Tuning a minibinder against a Veronia dioxygenase domain

An arginine, with its long arm and positively charged tip, stands out among the prolines and glycines of a loop-rich patch on an intradiol ring-cleavage dioxygenase domain-containing protein from Veronia. That patch is the target site for a 69-residue minibinder.

The target sequence is: MKRRIFLGALGVMSLPVIWASTRKSLTPQQAEGPFYPSGNIPENSNLILNNENIMGEEMQLTGAVSDTFGRPLSNARVEIWQCDAQGIYNHQRQPGNEQFDPSFSGAGSCLTDDSGKFRFDTIYPYPYPGRPPHIHVKIWSQGKERLTTQLYLPVKSVEHFDTKPRLRLSVEKIDEKRWTSRFDFVV

The starting binder is: QSKVERLRELFEKFENGEGFEEFLEFFRENFPNFPPFQKPYTSEEDRKDFFDFLQFIMEDFEQFFLAQQ

Here is the predicted structure of the unmutated complex.
């Protein structure tokens, strides 16, 4: 017995599913605040001037800078500024600035590498009154400001509500006095 | 009068050039252990810097005081 199977082949054209999220979202902007350094921020990514006398807990901050297509921004300038472990900024307009920790620089900058990566040695900032702990950031590329924002840390001992999840630092405690943190910027 | 309403009243007064000492005492009472608020602020420059700073973070203070109600 011969069985003839007739295959009516309609070519099924499967269109690829196009992901609407092939671009990364830009890192949200935040206000600069009143304490952006009025002079030059030195190209020094180590904000801890004296490890033995520094107030607070040490924190390494790492990450990368890329565009919305995931391409790294090399040679971009990343600037940070933050309060010390007392909540005091190193700025002449900060009320009570004469009490600023002399072992801490309060601001620093570095250039991203060929992979768009940056690193800072800093401290875990004290929560300023009425605010969660945070670090200010400004990013420059080819002489143009690309981003001004703030990064938020988890509360250690005081209840603060994190209302900006896209600006949250990823943090990990290494030991009793040291942390690592990470944030990847999209500009 | 709630703390948020009092804070707003004090900001309006100081914007009109009045009541700095009352404004400073509000923050000293609410944050007694924050050393920058214990400074006497006797110069006009220091008073303006104090006001400009607090004006910048006014929304954060409002949210903080609302969360305490």
């Amino acid at each position: 017995m011969k069985r003839r199977i007739f295959l009516g082949a309609l070519g099924v054209m499967s269109l690829p599913v196009i992901w609407a999220s092939t671009r990364k979202s830009l890192t949200p902007q935040q206000a600069e605040g009143p304490f952006y350094p009025s002079g030059n921020i030195p190209e020094n990514s180590n904000l801890i001037l004296n490890n033995e006398n520094i107030m607070g807990e040490e924190m390494q901050l790492t990450g990368a800078v890329s565009d919305t297509f995931g391409r790294p921004l090399s040679n971009a300038r990343v600037e940070i500024w933050q309060c010390d472990a007392q909540g005091i900024y190193n700025h002449q307009r900060q009320p009570g600035n004469e009490q600023f920790d002399p072992s801490f620089s309060g601001a620093g900058s570095c250039l991203t590498d060929d992979s768009g990566k940056f690193r800072f040695d800093t401290i875990y900032p004290y929560p300023y009154p009425g605010r969660p702990p945070h670090i200010h950031v400004k990013i420059w590329s080819q002489g143009k400001e690309r981003l001004t924002t703030q990064l938020y840390l988890p509360v250690k001992s005081v209840e603060h509500f994190d209302t900006k999840p896209r600006l949250r630092l990823s943090v990990e405690k290494i030991d009793e006095k040291r942390w690592t943190s990470r944030f990847d910027f999209v500009v | 009068q709630s703390k948020v309403e009092r804070l707003r009243e004090l900001f309006e007064k100081f914007e009109n050039g009045e009541g700095f000492e009352e404004f400073l005492e509000f923050f000293r009472e609410n944050f007694p252990n924050f050393p920058p608020f214990q400074k006497p602020y006797t110069s006009e420059e220091d008073r303006k810097d104090f006001f400009d700073f607090l004006q910048f973070i006014m929304e954060d203070f409002e949210q903080f005081f609302l969360a305490q109600q």

Every structure and every effect on binding described here is computed, not measured.

The arginine is the target's Arg93, and it starts out in a salt bridge with the binder's Asp52. A binder loop lies against the target's Gly87, Ile88, Pro95, Tyr128 and Pro129, while the binder's third helix reaches Pro34, Phe35 and the stretch from Tyr128 to Arg131. Each step mutates the template, meaning the best binder so far, and is judged against it.

If lysine 39 to tyrosine is applied to the binder, binding is predicted to go down. Lys39, in the binder loop, only grazes the target's Gly96 and Glu98. The variant has no reliable pose to interpret, but losing a positive charge near Glu98 is a plausible cost. The template stays.

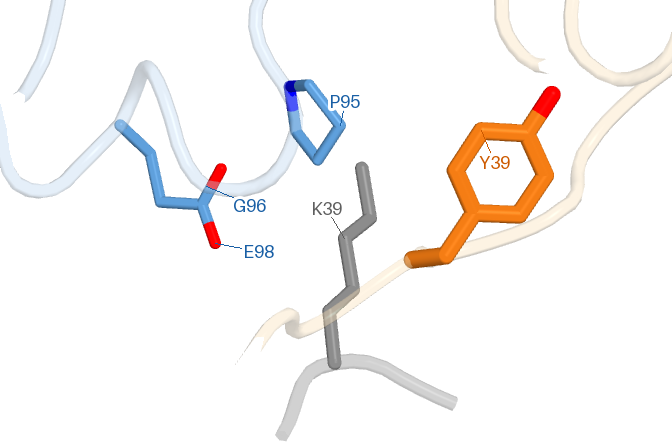
Lysine 39 to tyrosine near the target's Pro95, Gly96 and Glu98, with the old side chain gray, the new one orange and target residues blue. Each close-up shows one of several predicted models, with close polar atoms joined by dashes; the text counts only contacts that most of the models share.

The next variant pairs aspartate 49 to leucine with leucine 54 to phenylalanine, and its predicted binding is stronger than the template's. Both lie in the third helix. Asp49 has no lasting contact, whereas Leu49 rests on the target's Arg93 and Pro95, where an arginine's hydrocarbon arm and a proline ring offer nonpolar surface. Position 54 engages the target neither before nor after. Leu49 is the likelier contributor, though this step cannot separate them. Both mutations enter the template.

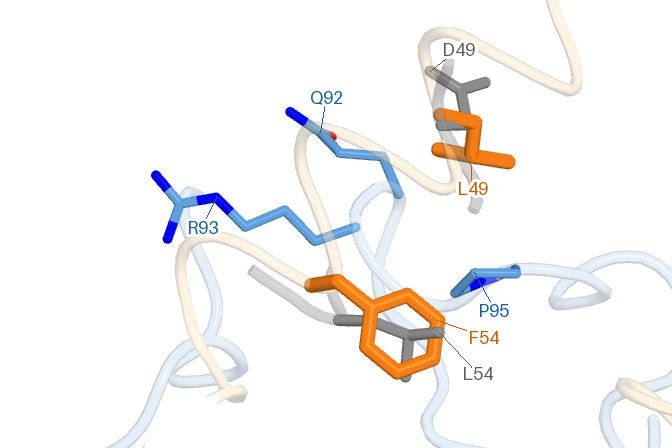
Aspartate 49 to leucine and leucine 54 to phenylalanine, with the old binder laid onto the new pose and the target's Gln92, Arg93 and Pro95 drawn.

With phenylalanine 34 to tyrosine and alanine 67 to glutamate, the binder is expected to hold the target more firmly. In the binder loop, Phe34 lies against the target's Gly87, Tyr128 and Pro129. Tyr34 gives up Tyr128 but keeps the others, and it hydrogen bonds to the Gly87 backbone and to Gln94. Position 67, late in the third helix, has no steady contact either way. The new hydroxyl probably explains the gain, although it is not tested alone. Both mutations are carried forward.

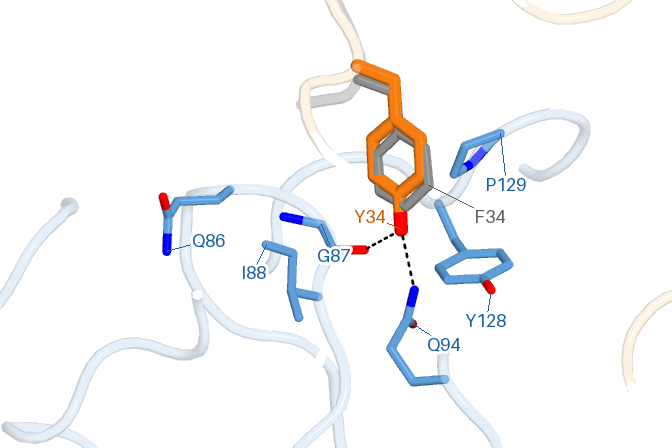
Phenylalanine 34 to tyrosine among the target's Gly87, Gln94, Tyr128 and Pro129.

On changing phenylalanine 56 to valine, modelled binding holds steady. In the third helix, Phe56 touches the target's Pro34 and Arg93, while valine reaches only Pro34. The ring's contact with Arg93 thus seems dispensable. The template is unchanged.

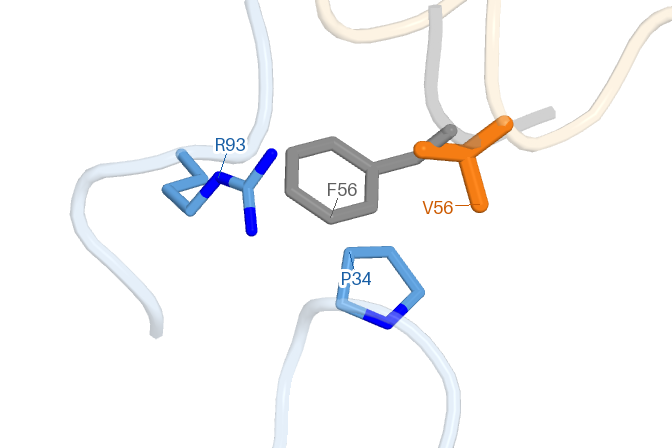
Phenylalanine 56 to valine beside the target's Pro34 and Arg93.

The mutation phenylalanine 37 to valine is computed to be neutral for binding. This loop position loses its contact with the target's Pro129. Elsewhere, the binder's Pro36 picks up Gly96, and its Phe56 trades Arg93 for Gly33. These shifts may offset the loss, or the contact may be worth little. The template keeps Phe37.

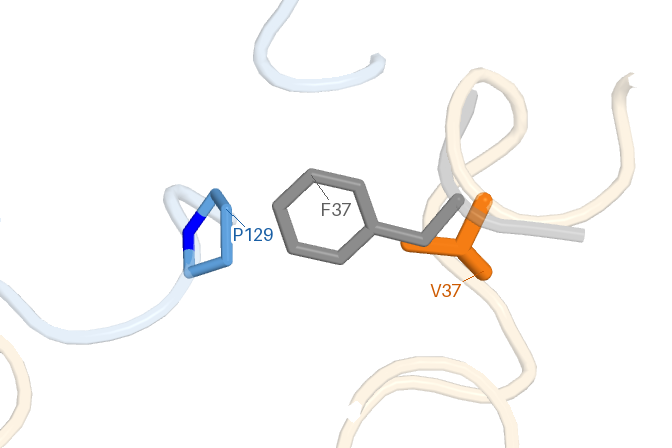
Phenylalanine 37 to valine next to the target's Pro129.

If tyrosine 34 to isoleucine and aspartate 60 to glutamate are applied together, predicted binding falls sharply. No trustworthy pose emerges. Isoleucine has neither the ring nor the hydroxyl that Tyr34 presents to the target's Gly87, Gln94 and Pro129, whereas Asp60, in the third helix, only brushes Gly130 and Arg131 in this template. Position 34 is therefore the main suspect, without being isolated. Neither mutation is kept.

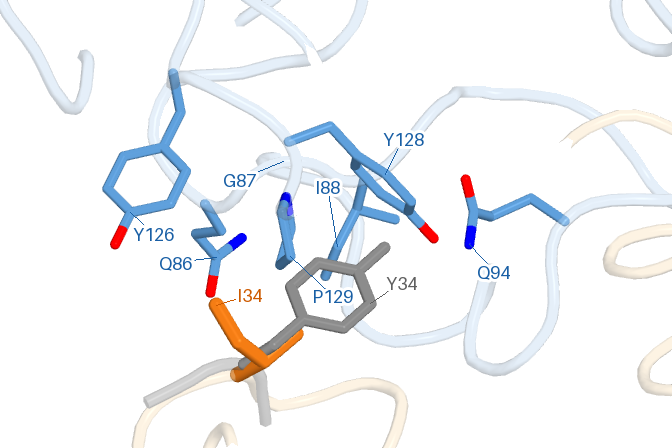
Tyrosine 34 to isoleucine, with the target's Gly87, Gln94, Tyr128 and Pro129 around it.

For the leucine 49 to threonine variant, modelled binding is weaker than the template's. Leucine covers the target's Arg93 and Pro95, but the shorter, more polar threonine merely skims Gln92 and Arg93. This single mutation supports the idea that the spot rewards a nonpolar side chain with some reach. Leu49 stays.

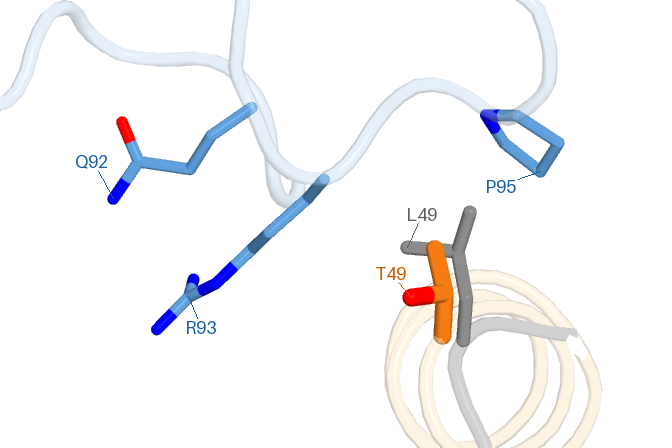
Leucine 49 to threonine facing the target's Gln92, Arg93 and Pro95.

With phenylalanine 31 to valine, the binder is predicted to hold the target about as firmly. Phe31, in the loop, leans on the target's Pro129 and Gly130, and valine only just reaches Pro129. That packing appears to add little, perhaps because other binder rings cover the same stretch. The template retains Phe31.

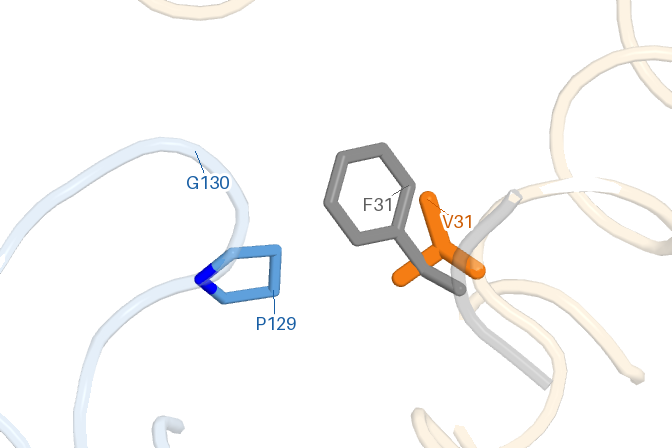
Phenylalanine 31 to valine beside the target's Pro129 and Gly130.

On combining tyrosine 34 to valine with lysine 39 to histidine, computed binding deteriorates greatly. Again the pose is uncertain. Valine cannot reproduce the hydrogen bonds of Tyr34. Lys39 forms a salt bridge with the target's Glu98 in this template, and the shorter, mostly uncharged histidine is a poor substitute. Either loss could matter, and both mutations are dropped.

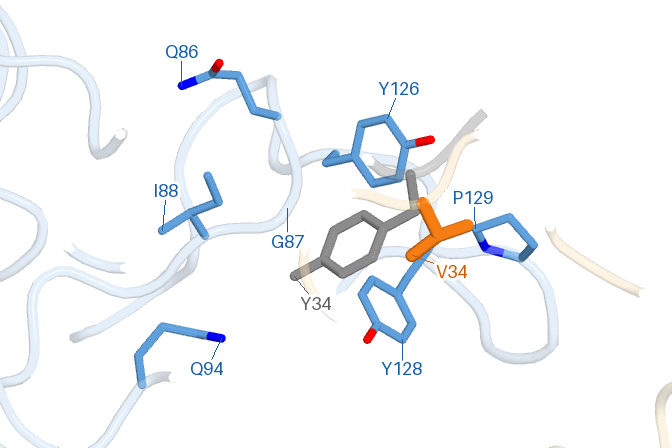
Tyrosine 34 to valine amid the target's Gly87, Gln94, Tyr128 and Pro129.

The mutation isoleucine 57 to leucine is predicted to stabilize binding. In this template, Ile57 of the third helix hardly meets the target's Pro34, while leucine settles against it. The two side chains are the same size, so shape is the likely reason: leucine branches farther from the backbone, and it also tends to suit helices better. Leu57 joins the template.

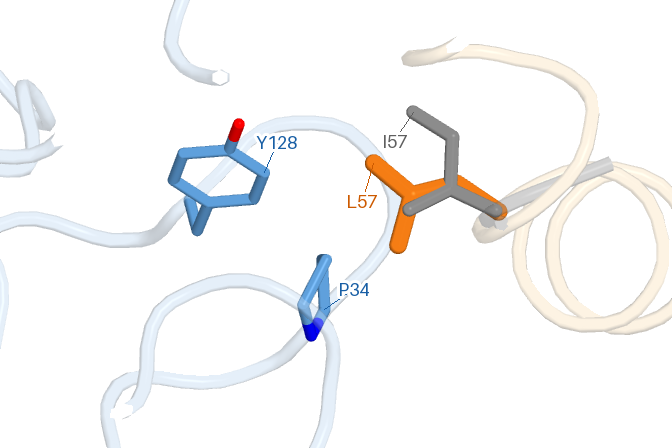
Isoleucine 57 to leucine near the target's Pro34 and Tyr128.

If glutamate 67 to arginine is applied, binding is expected to stay flat. Glu67 has only a glancing contact with the target's Thr163, and arginine finds no steady partner. Indifference to a charge reversal suggests a position at the margin of the interface. Glu67 remains.

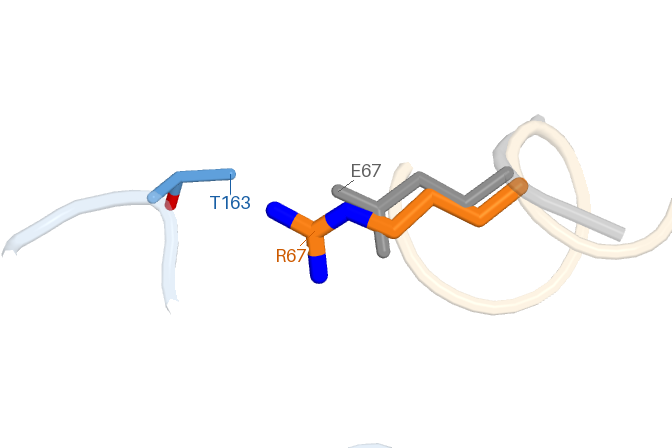
Glutamate 67 to arginine near the target's Thr163.

The phenylalanine 56 to alanine variant is modelled as binding more strongly than the template. Like valine earlier, alanine keeps the contact with the target's Pro34 and gives up Arg93, so the contacts do not explain why only alanine gains. Its small size or strong preference for helices may help, as may the neighbouring Leu57, absent when valine is tested. Ala56 is adopted.

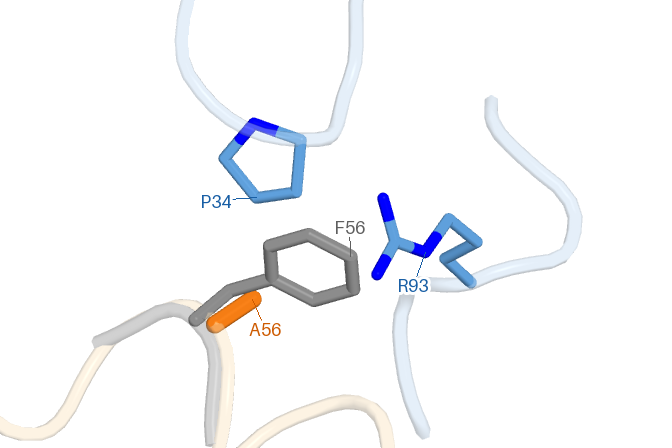
Phenylalanine 56 to alanine alongside the target's Pro34 and Arg93.

With proline 40 to lysine, the binder's predicted grip is about the same. Neither side chain at this loop position makes steady contact with the target. The binder's Phe53 loses its packing on the target's Tyr128, at no evident cost. The template keeps Pro40.

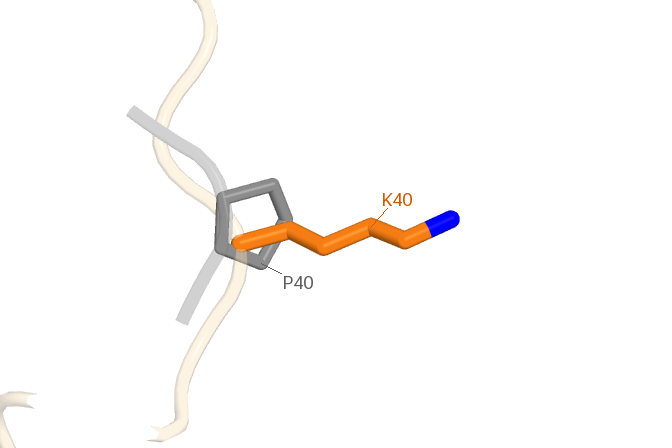
Proline 40 to lysine, with no target residue close enough to be drawn.

On changing glutamine 68 to leucine, modelled binding deteriorates steeply. At the end of the third helix, neither residue has a lasting target contact. Farther away, the binder's Asp52 loses its salt bridge to the target's Arg93, while its Tyr41 gains contact with Pro95. The broken bridge may contribute, but the contacts do not show how so distant a mutation disturbs it. Gln68 stays.

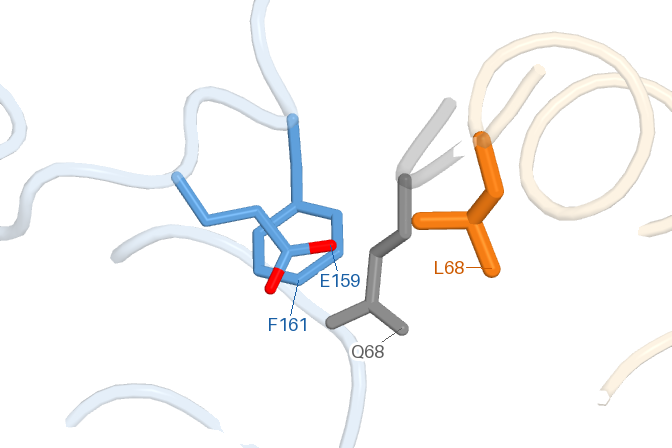
Glutamine 68 to leucine, with the old binder laid onto the new pose and the target's Glu159 and Phe161 drawn.

Together, glutamate 59 to lysine and glutamine 68 to leucine are computed to destabilize binding. Neither helix position engages the target, before or after. The salt bridge from the binder's Asp52 to Arg93 disappears again, and new contacts from its Pro36 to Gly96 and its Tyr41 to Pro95 evidently fail to compensate. Why the drop is milder than with Leu68 alone is unclear. Neither mutation is kept.

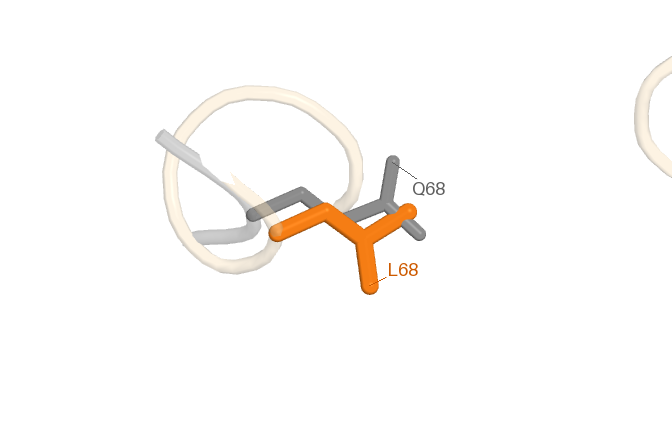
Glutamine 68 to leucine, with no target residue near enough to be shown.

The best design overall carries Tyr34, Leu49, Phe54, Ala56, Leu57 and Glu67. It is predicted to bind far better than the starting binder, with a confidently modelled interface.

Its sequence is: QSKVERLRELFEKFENGEGFEEFLEFFRENFPNYPPFQKPYTSEEDRKLFFDFFQALMEDFEQFFLEQQ

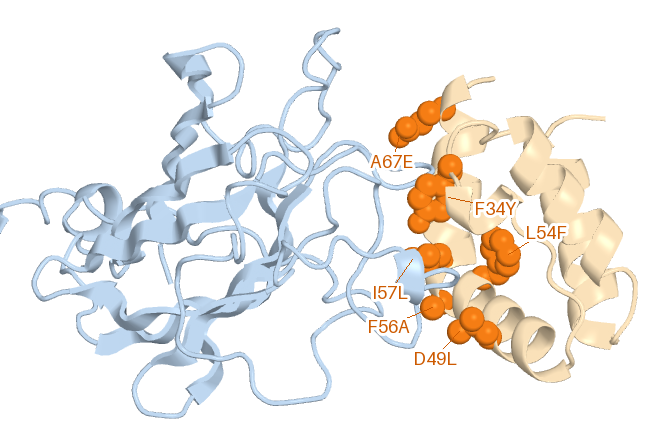
The whole final complex, with the target pale blue, the binder pale orange and side chains that differ from the start as orange spheres.

For this target, the predictions favor nonpolar cover for its loop prolines, supported by well-placed polar contacts. In the binder loop, they favor tyrosine at 34, bonded to the target's Gly87 and Gln94, and lysine at 39, opposite Glu98. In the third helix, they favor leucine at 49 over Arg93 and Pro95, aspartate at 52 paired with Arg93, and a small alanine at 56 beside leucine at 57 against Pro34. The binder's Phe50, Phe53, Phe61 and Phe64 add packing, though their individual worth is untested, while positions 31, 37, 40 and 67 each tolerate the substitution tried. The predictions argue against a short polar residue at 49, replacing Lys39, and leucine at 68. They also caution against branched aliphatic residues at 34, although those are only tested alongside other mutations.